Q: The target is a DUF433 domain-containing protein from Apibacter, possibly just one domain of it: MNIKIKEEYISTIIGYNGSALPLGKRNNEELIILAEIAHNSNSEMLKNFFEEFPSIEEIKEFKAQDFIQKVKNVRSTKKKSQS

The starting antibody Fv, numbered sequentially along each chain, is: VH: DVQLQESGPSLVKPSQTLSLTCSVTGDSVSSDFWSWIRKFPGNRLEYMGYVNDRGRTFYNPSLKSRISITRDTSKNQYYLDLNSVTTEDTATYYCANQLFDYWGQGTLVTVSA VL: DIVLTQSPATLSVTPGNSVSLSCRASQSVSNFLHWYQQKSHESPRLLIKFATTRESGIPSRFSGSGSGTDFTLSINSVETEDFGMYFCQQILLDLSTFGGGTKLEIK

Predicted complex (target, then binder):
């Protein structure tokens, strides 16, 4: 899954997660933190930063896949070459 | 270079509807969230609500039965209607964009018999 | 509703001195807090966005700090043009709320 910020907000600077970076410079883990804040507040204005706002289920799936990939990279295992 | 300008009557009688217009230049009303805020005598600010880029609205629950925010994309304007006003609705009314970096100059509306 | 409490209500200062203005939220707003200056008969002027980011064109003597529930606006070496009202605003919720303001006045 790919977390995308709307074009008009790529240069918007929000200071959270210990830094003040434009949203377009944030990695997926940082954008997921913002999406969780938006879910917890149920704010339409915060959800509006995202091209397609991820569901809670999509966030959980991303986190699970990211953890699995990091474990595989440590072991230098790469047997999942699928679409 | 976004500019917002409020317009409307400066005096409204109790029980009438307060109607204001925000004229937007330098951006499209269909491309952002557009807000109404008011400042009461005594410097208290109150967020009233917004209309978003898809025409959906949010209203402050304290106003929900009296407030309507609409837009006209062909005129590049959005509007505030506040029904059944009382003297407690006397305030300076402002329009602003989603990130609140652009505000109108404000218009004082007095509710008086 | 998220209540923002600003203190002090009035702050008297001699130009050239530095001041700090407080804004405290009744629950966490993360970094989703703005600071404004408002002079008589003018619209609010955005100074600091998202707690710490200075808006373009705002002098560097203004700075913001804090996150969560406790926020500070600092003005180093206050100038005569800085006197007026200062407000904080949370933008975390769709129901945005403002603090009661701090009046900065000449001592």
């Amino acid at each position: 899954m790919n977390i995308k910020i709307k074009e008009e907000y790529i240069s918007t600077i929000i200071g959270y997660n210990g830094s003040a970076l434009p949203l377009g410079k944030r990695n997926n883990e940082e954008l997921i933190i913002l999406a969780e804040i938006a879910h917890n507040s149920n704010s339409e204005m915060l959800k509006n930063f995202f091209e397609e706002f991820p569901s809670i289920e999509e966030i959980k799936e991303f986190k699970a896949q990211d953890f699995i990939q990091k474990v595989k990279n440590v072991r230098s295992t790469k047997k999942k070459s699928q679409s | 270079d976004v500019q917002l300008q409020e317009s409307g009557p400066s005096l409204v009688k109790p029980s009438q509807t307060l109607s204001l217009t925000c004229s937007v230049t330098g951006d499209s009303v269909s491309s952002d969230f557009w807000s109404w805020i008011r400042k009461f005598p005594g410097n208290r600010l109150e967020y009233m609500g917004y209309v978003n880029d898809r025409g959906r609205t949010f209203y402050n629950p304290s106003l929900k039965s009296r407030i309507s925010i609409t837009r006209d994309t062909s005129k590049n304007q959005y509007y505030l209607d506040l029904n059944s006003v009382t003297t407690e609705d006397t305030a300076t009314y402002y329009c602003a964009n989603q990130l609140f970096d652009y505000w109108g100059q404000g218009t004082l509306v007095t509710v008086s018999a | 509703d998220i209540v923002l409490t600003q203190s002090p209500a009035t702050l008297s200062v001699t130009p050239g001195n530095s001041v700090s203005l407080s804004c405290r939220a009744s629950q966490s707003v993360s970094n989703f807090l703005h600071w404004y200056q408002q002079k008589s008969h003018e619209s609010p002027r955005l100074l600091i966005k998202f707690a710490t980011t200075r808006e373009s064109g705002i002098p560097s003597r203004f700075s913001g700090s804090g996150s969560g529930t406790d926020f500070t606006l600092s003005i180093n070496s206050v100038e005569t043009e800085d006197f007026g009202m200062y407000f904080c605003q949370q933008i975390l919720l769709d129901l945005s709320t403002f603090g009661g303001g701090t009046k900065l006045e000449i001592k």

A: All structures and outcomes here are computed predictions, not experimental measurements.

Q: Does heavy-chain R56->L improve predicted recognition of the target?

A: No, it is about the same. Neither side chain makes steady target contact from this CDR-H2 position, so the charge seems to matter little. The starting design remains the running best.

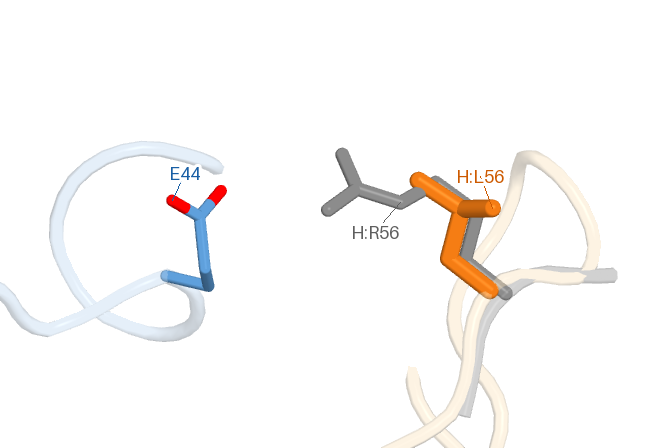
Heavy-chain R56->L near target E44, with the old side chain gray, the new one orange and the target blue. The close-ups each come from a single predicted structure, whose polar contacts are dashed; the discussion ignores those that don't recur across predictions.

Q: Could heavy-chain L99->I/light-chain L93->G weaken the interaction?

A: Yes, it likely does. Heavy-chain L99 in CDR-H3 rested against target F49, and light-chain L93 in CDR-L3 against target S41. The variant cannot be placed reliably. Altered branching or a missing side chain could be responsible, and neither substitution is kept.

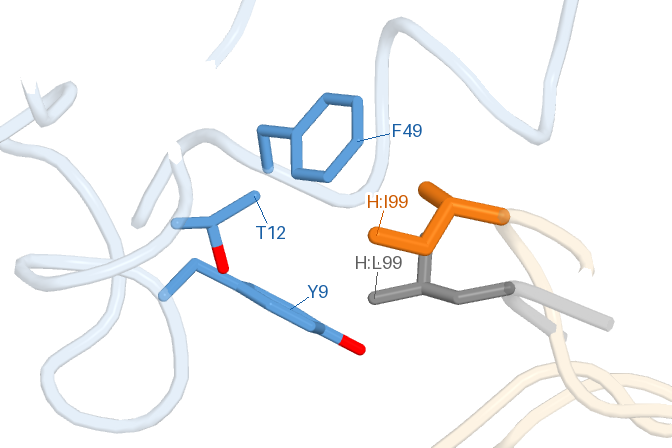
Heavy-chain L99->I with target Y9, T12 and F49.

Q: Does predicted binding survive light-chain L93->I intact?

A: Yes, essentially unchanged. Isoleucine covers target S41 as leucine did, and light-chain L92 adds a backbone hydrogen bond to that serine. Either aliphatic shape seems to fit, and leucine stays.

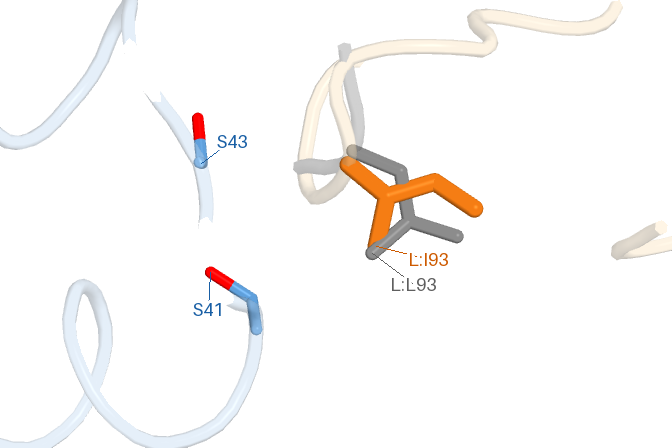
Light-chain L93->I with target S41 and S43.

Q: Would light-chain N31->G make a stronger or weaker candidate?

A: Neither; it is predicted to be about equivalent. This CDR-L1 position loses its contacts with target G15 and Y16, while heavy-chain L99 reaches target Y9 and light-chain F50 reaches target T12, perhaps compensating. The running best is unchanged.

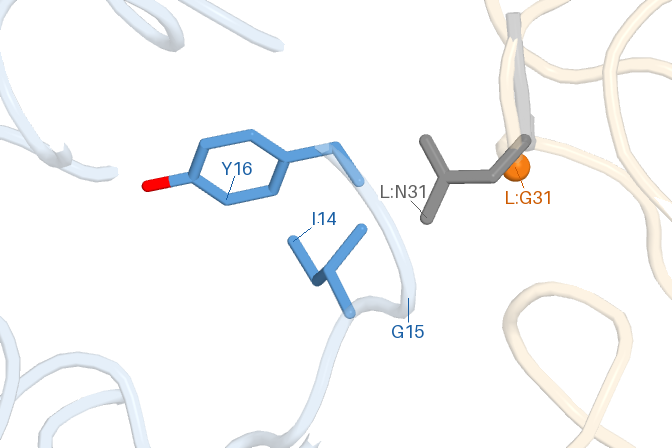
Light-chain N31->G with target I14, G15 and Y16.

Q: Does heavy-chain S31->R/light-chain F50->S improve modelled recognition?

A: No, it worsens. Heavy-chain S31 in CDR-H1 only grazed target E8, whereas light-chain F50 in CDR-L2 lay against target I14. No dependable pose emerges. Losing the ring's hydrophobic contact is a plausible cause, but the substitutions came together, and both are dropped.

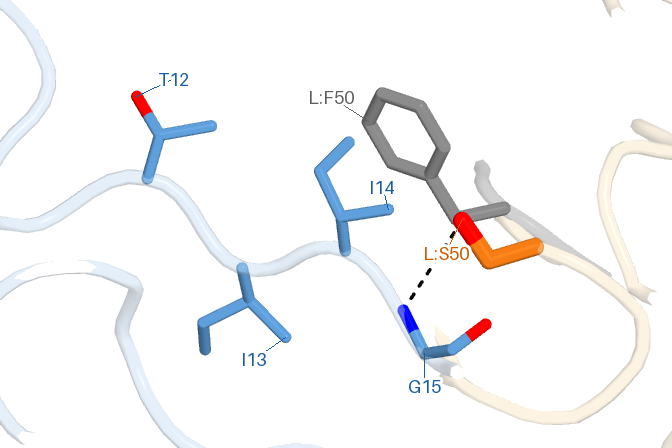
Light-chain F50->S with target T12, I13, I14 and G15.

Q: Could heavy-chain Y50->W weaken the interaction?

A: Unlikely; it should stay similar. The larger CDR-H2 ring keeps tyrosine's contact with target M45 and extends to target E44. There seems to be room for it but no clear benefit, so tyrosine stays.

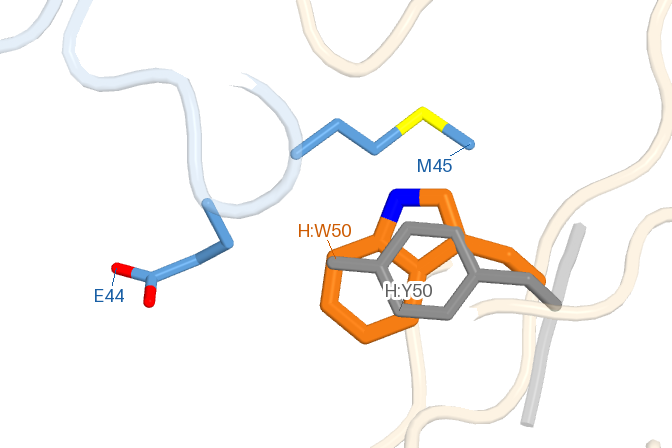
Heavy-chain Y50->W with target E44 and M45.

Q: Does predicted binding survive heavy-chain D53->T intact?

A: Yes, and it improves greatly, giving a new running best. The CDR-H2 aspartate brushed target K6 and N48, and threonine brushes only N48. These faint contacts don't explain the gain, though a neutral side chain may be easier to accommodate at the interface's edge.

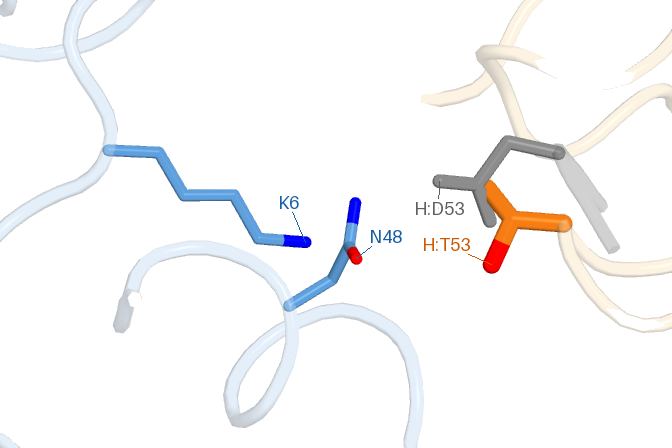
Heavy-chain D53->T with target K6 and N48.

Q: Would heavy-chain S31->K make a stronger or weaker candidate?

A: Stronger, the predictions suggest, and it joins heavy-chain T53 in the running best. Serine had no steady contact in that design, while lysine just reaches target E8. Opposite charges may help, although so slight a contact is thin evidence.

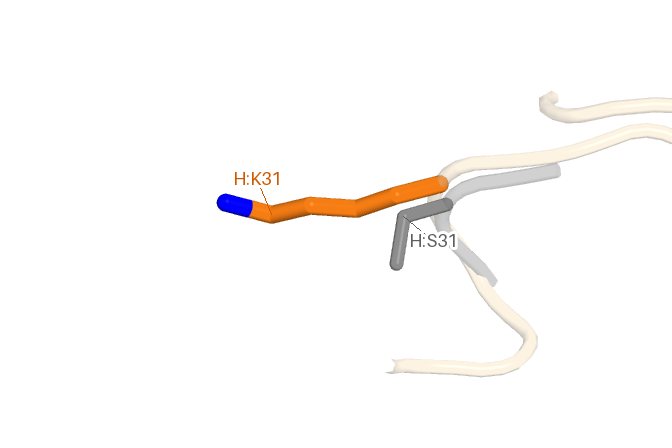
Heavy-chain S31->K, with no target residue close enough to be drawn.

Q: Does heavy-chain F33->A improve predicted recognition?

A: No, it worsens sharply. This CDR-H1 ring lay across target E44, M45 and N48, and with alanine the complex has no reliable arrangement. A methyl group presumably cannot cover that helical surface, so phenylalanine stays.

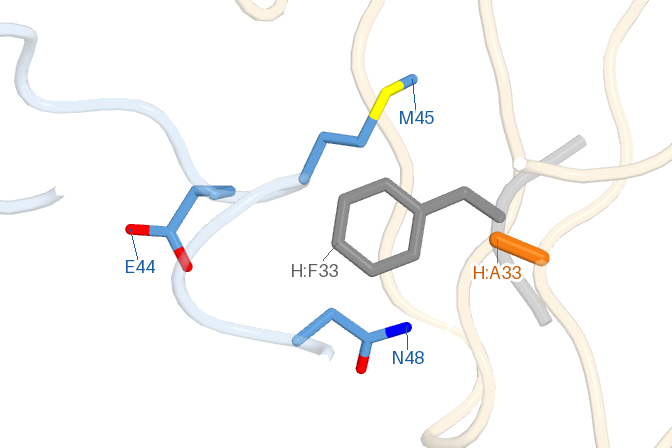
Heavy-chain F33->A with target E44, M45 and N48.

Q: Could light-chain L92->M weaken the interaction?

A: Yes, it likely weakens it a great deal. Both residues touch target S41 and make a backbone hydrogen bond to target S43, so the contacts don't explain the drop. Leucine, which is retained, may fit better than the more flexible methionine.

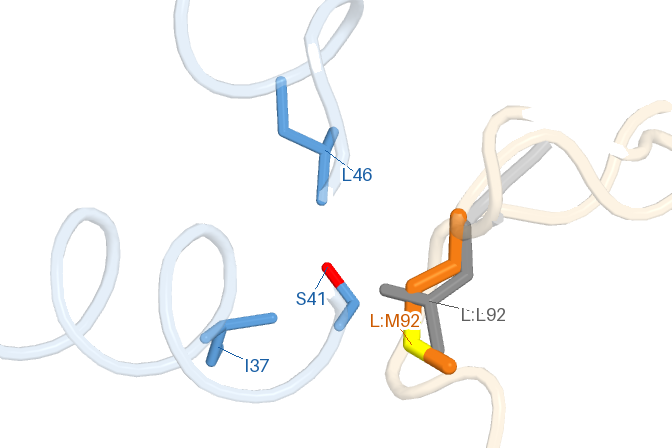
Light-chain L92->M with target I37, S41 and L46.

Q: Does predicted binding survive light-chain D94->H intact?

A: No, it weakens severely. The CDR-L3 aspartate sat against target S43 and E44 and hydrogen-bonded to the backbone of target E44 and M45. Histidine leaves the pose uncertain. A carboxylate suits the exposed backbone NH groups at the start of a helix, a role the bulkier ring probably cannot fill. Aspartate stays.

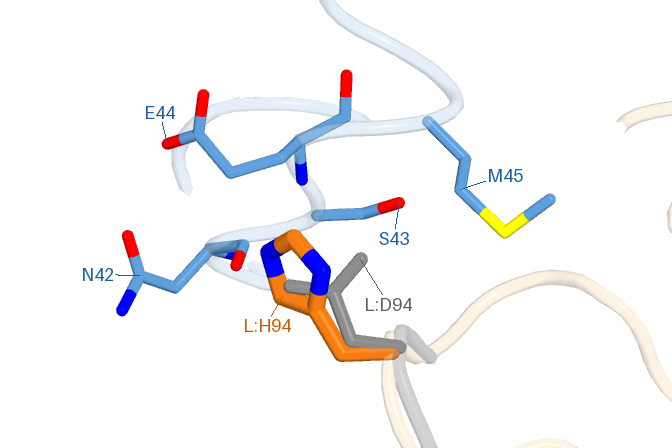
Light-chain D94->H, laid onto the earlier design's pose, with target N42, S43, E44 and M45.

Q: Would light-chain F50->G make a stronger or weaker candidate?

A: Much weaker, by prediction. In the running best the ring covers target T12 and I14, but glycine merely skims target G15. Heavy-chain L99 shifts from target Y9 to T12, and light-chain N31 picks up target Y16, evidently without compensating. As the earlier serine variant hinted, this stretch seems to need the ring, which is kept.

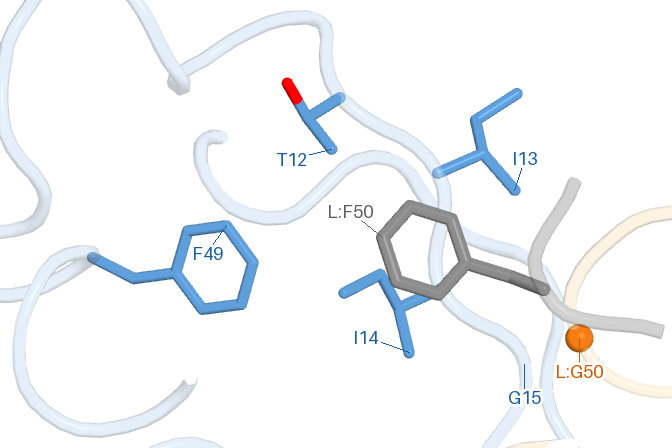
Light-chain F50->G with target T12, I13, I14, G15 and F49.

Q: Does light-chain S30->Y/N31->E improve modelled recognition?

A: Yes, and both enter the running best. In CDR-L1, serine only grazed target Y16 and I37, whereas tyrosine settles against I37. Asparagine touched target I14; glutamate instead lies against target Y16 and hydrogen-bonds to the backbone of target N17 and G18.

Elsewhere, heavy-chain L99 gains target I14 and M45, and light-chain F32 gains target Y16. Heavy-chain Y50 loses target M45, and heavy-chain Q98 loses its hydrogen bonds to target N48 and the M45 backbone. The added packing and polar anchoring plausibly outweigh those losses, but neither substitution can be credited alone.

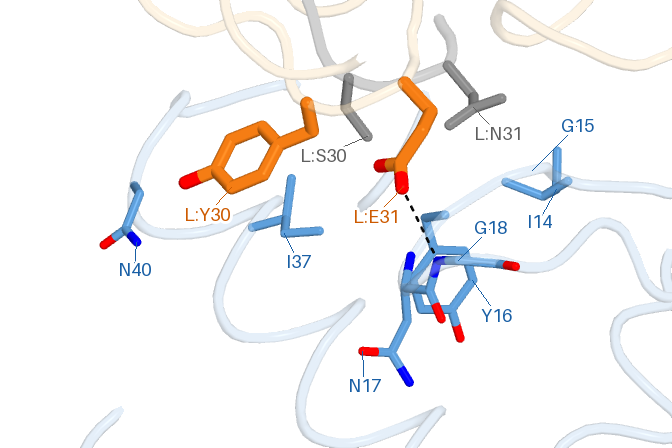
Light-chain S30->Y/N31->E with target I14, G15, Y16, N17, G18, I37 and N40.

Q: Could heavy-chain L99->Y weaken the interaction?

A: Yes, a large loss is predicted. Leucine bridged target I14 and M45, while tyrosine meets target F49 instead, and light-chain D94 regains contact with target S43. The site may be selective for leucine's shape, which would also fit the earlier isoleucine pair. Leucine stays.

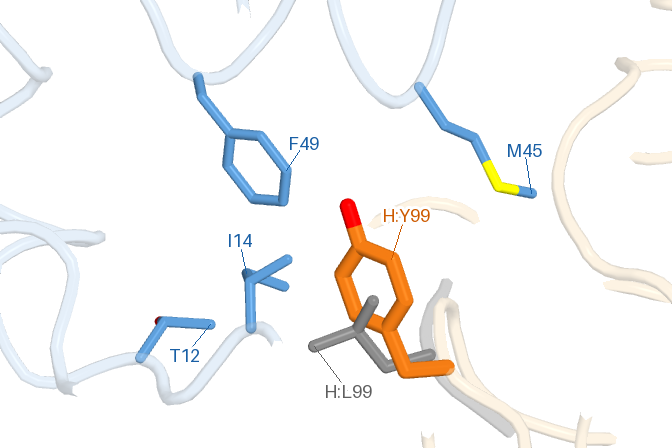
Heavy-chain L99->Y with target T12, I14, M45 and F49.

Q: Does predicted binding survive heavy-chain Q98->M intact?

A: Yes, at about the same level. The CDR-H3 glutamine hydrogen-bonded to target Y9 and touched target M45. Methionine trades that bond for packing against target Y9, M45 and F49, apparently an even exchange, so glutamine stays.

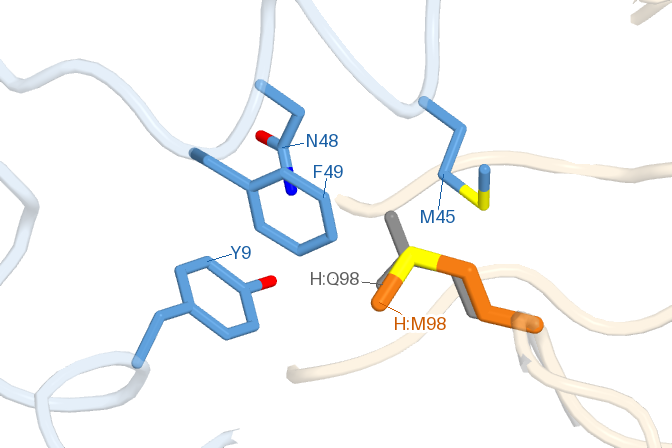
Heavy-chain Q98->M with target Y9, M45, N48 and F49.

Q: Which design is best overall?

A: The one carrying heavy-chain S31->K/D53->T and light-chain S30->Y/N31->E. It is predicted to bind far better than the start, with a confidently modelled interface: VH: DVQLQESGPSLVKPSQTLSLTCSVTGDSVSKDFWSWIRKFPGNRLEYMGYVNTRGRTFYNPSLKSRISITRDTSKNQYYLDLNSVTTEDTATYYCANQLFDYWGQGTLVTVSA VL: DIVLTQSPATLSVTPGNSVSLSCRASQSVYEFLHWYQQKSHESPRLLIKFATTRESGIPSRFSGSGSGTDFTLSINSVETEDFGMYFCQQILLDLSTFGGGTKLEIK

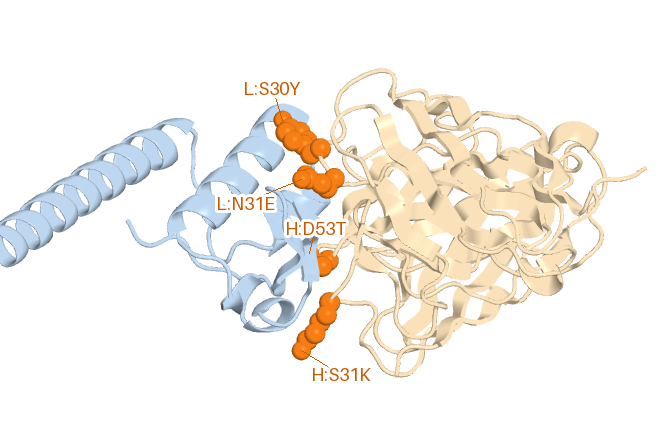
The final complex, with the target pale blue, the binder pale orange and side chains that differ from the start as orange spheres.

Q: What does this target want from a binder?

A: The predictions favor hydrophobic cover for its helices and neighboring strand: heavy-chain F33 over target E44, M45 and N48, heavy-chain L99 between target I14 and M45, light-chain F50 on target I14, and light-chain L92 at target S41. Light-chain F32 also meets target I14, Y16, I37 and L46, though it was never varied.

They also favor carboxylates facing the target's backbone: light-chain D94 at target E44, and light-chain E31 at target N17 and G18, the latter tested only alongside light-chain Y30 on target I37. At the edge, heavy-chain T53 and K31 are preferred, for less clear reasons. Heavy-chain positions 50, 56 and 98 and light-chain 93 each tolerate an alternative.

The predictions argue against stripping the rings from heavy-chain 33 or light-chain 50, and against tyrosine at heavy-chain 99, methionine at light-chain 92 or histidine at light-chain 94.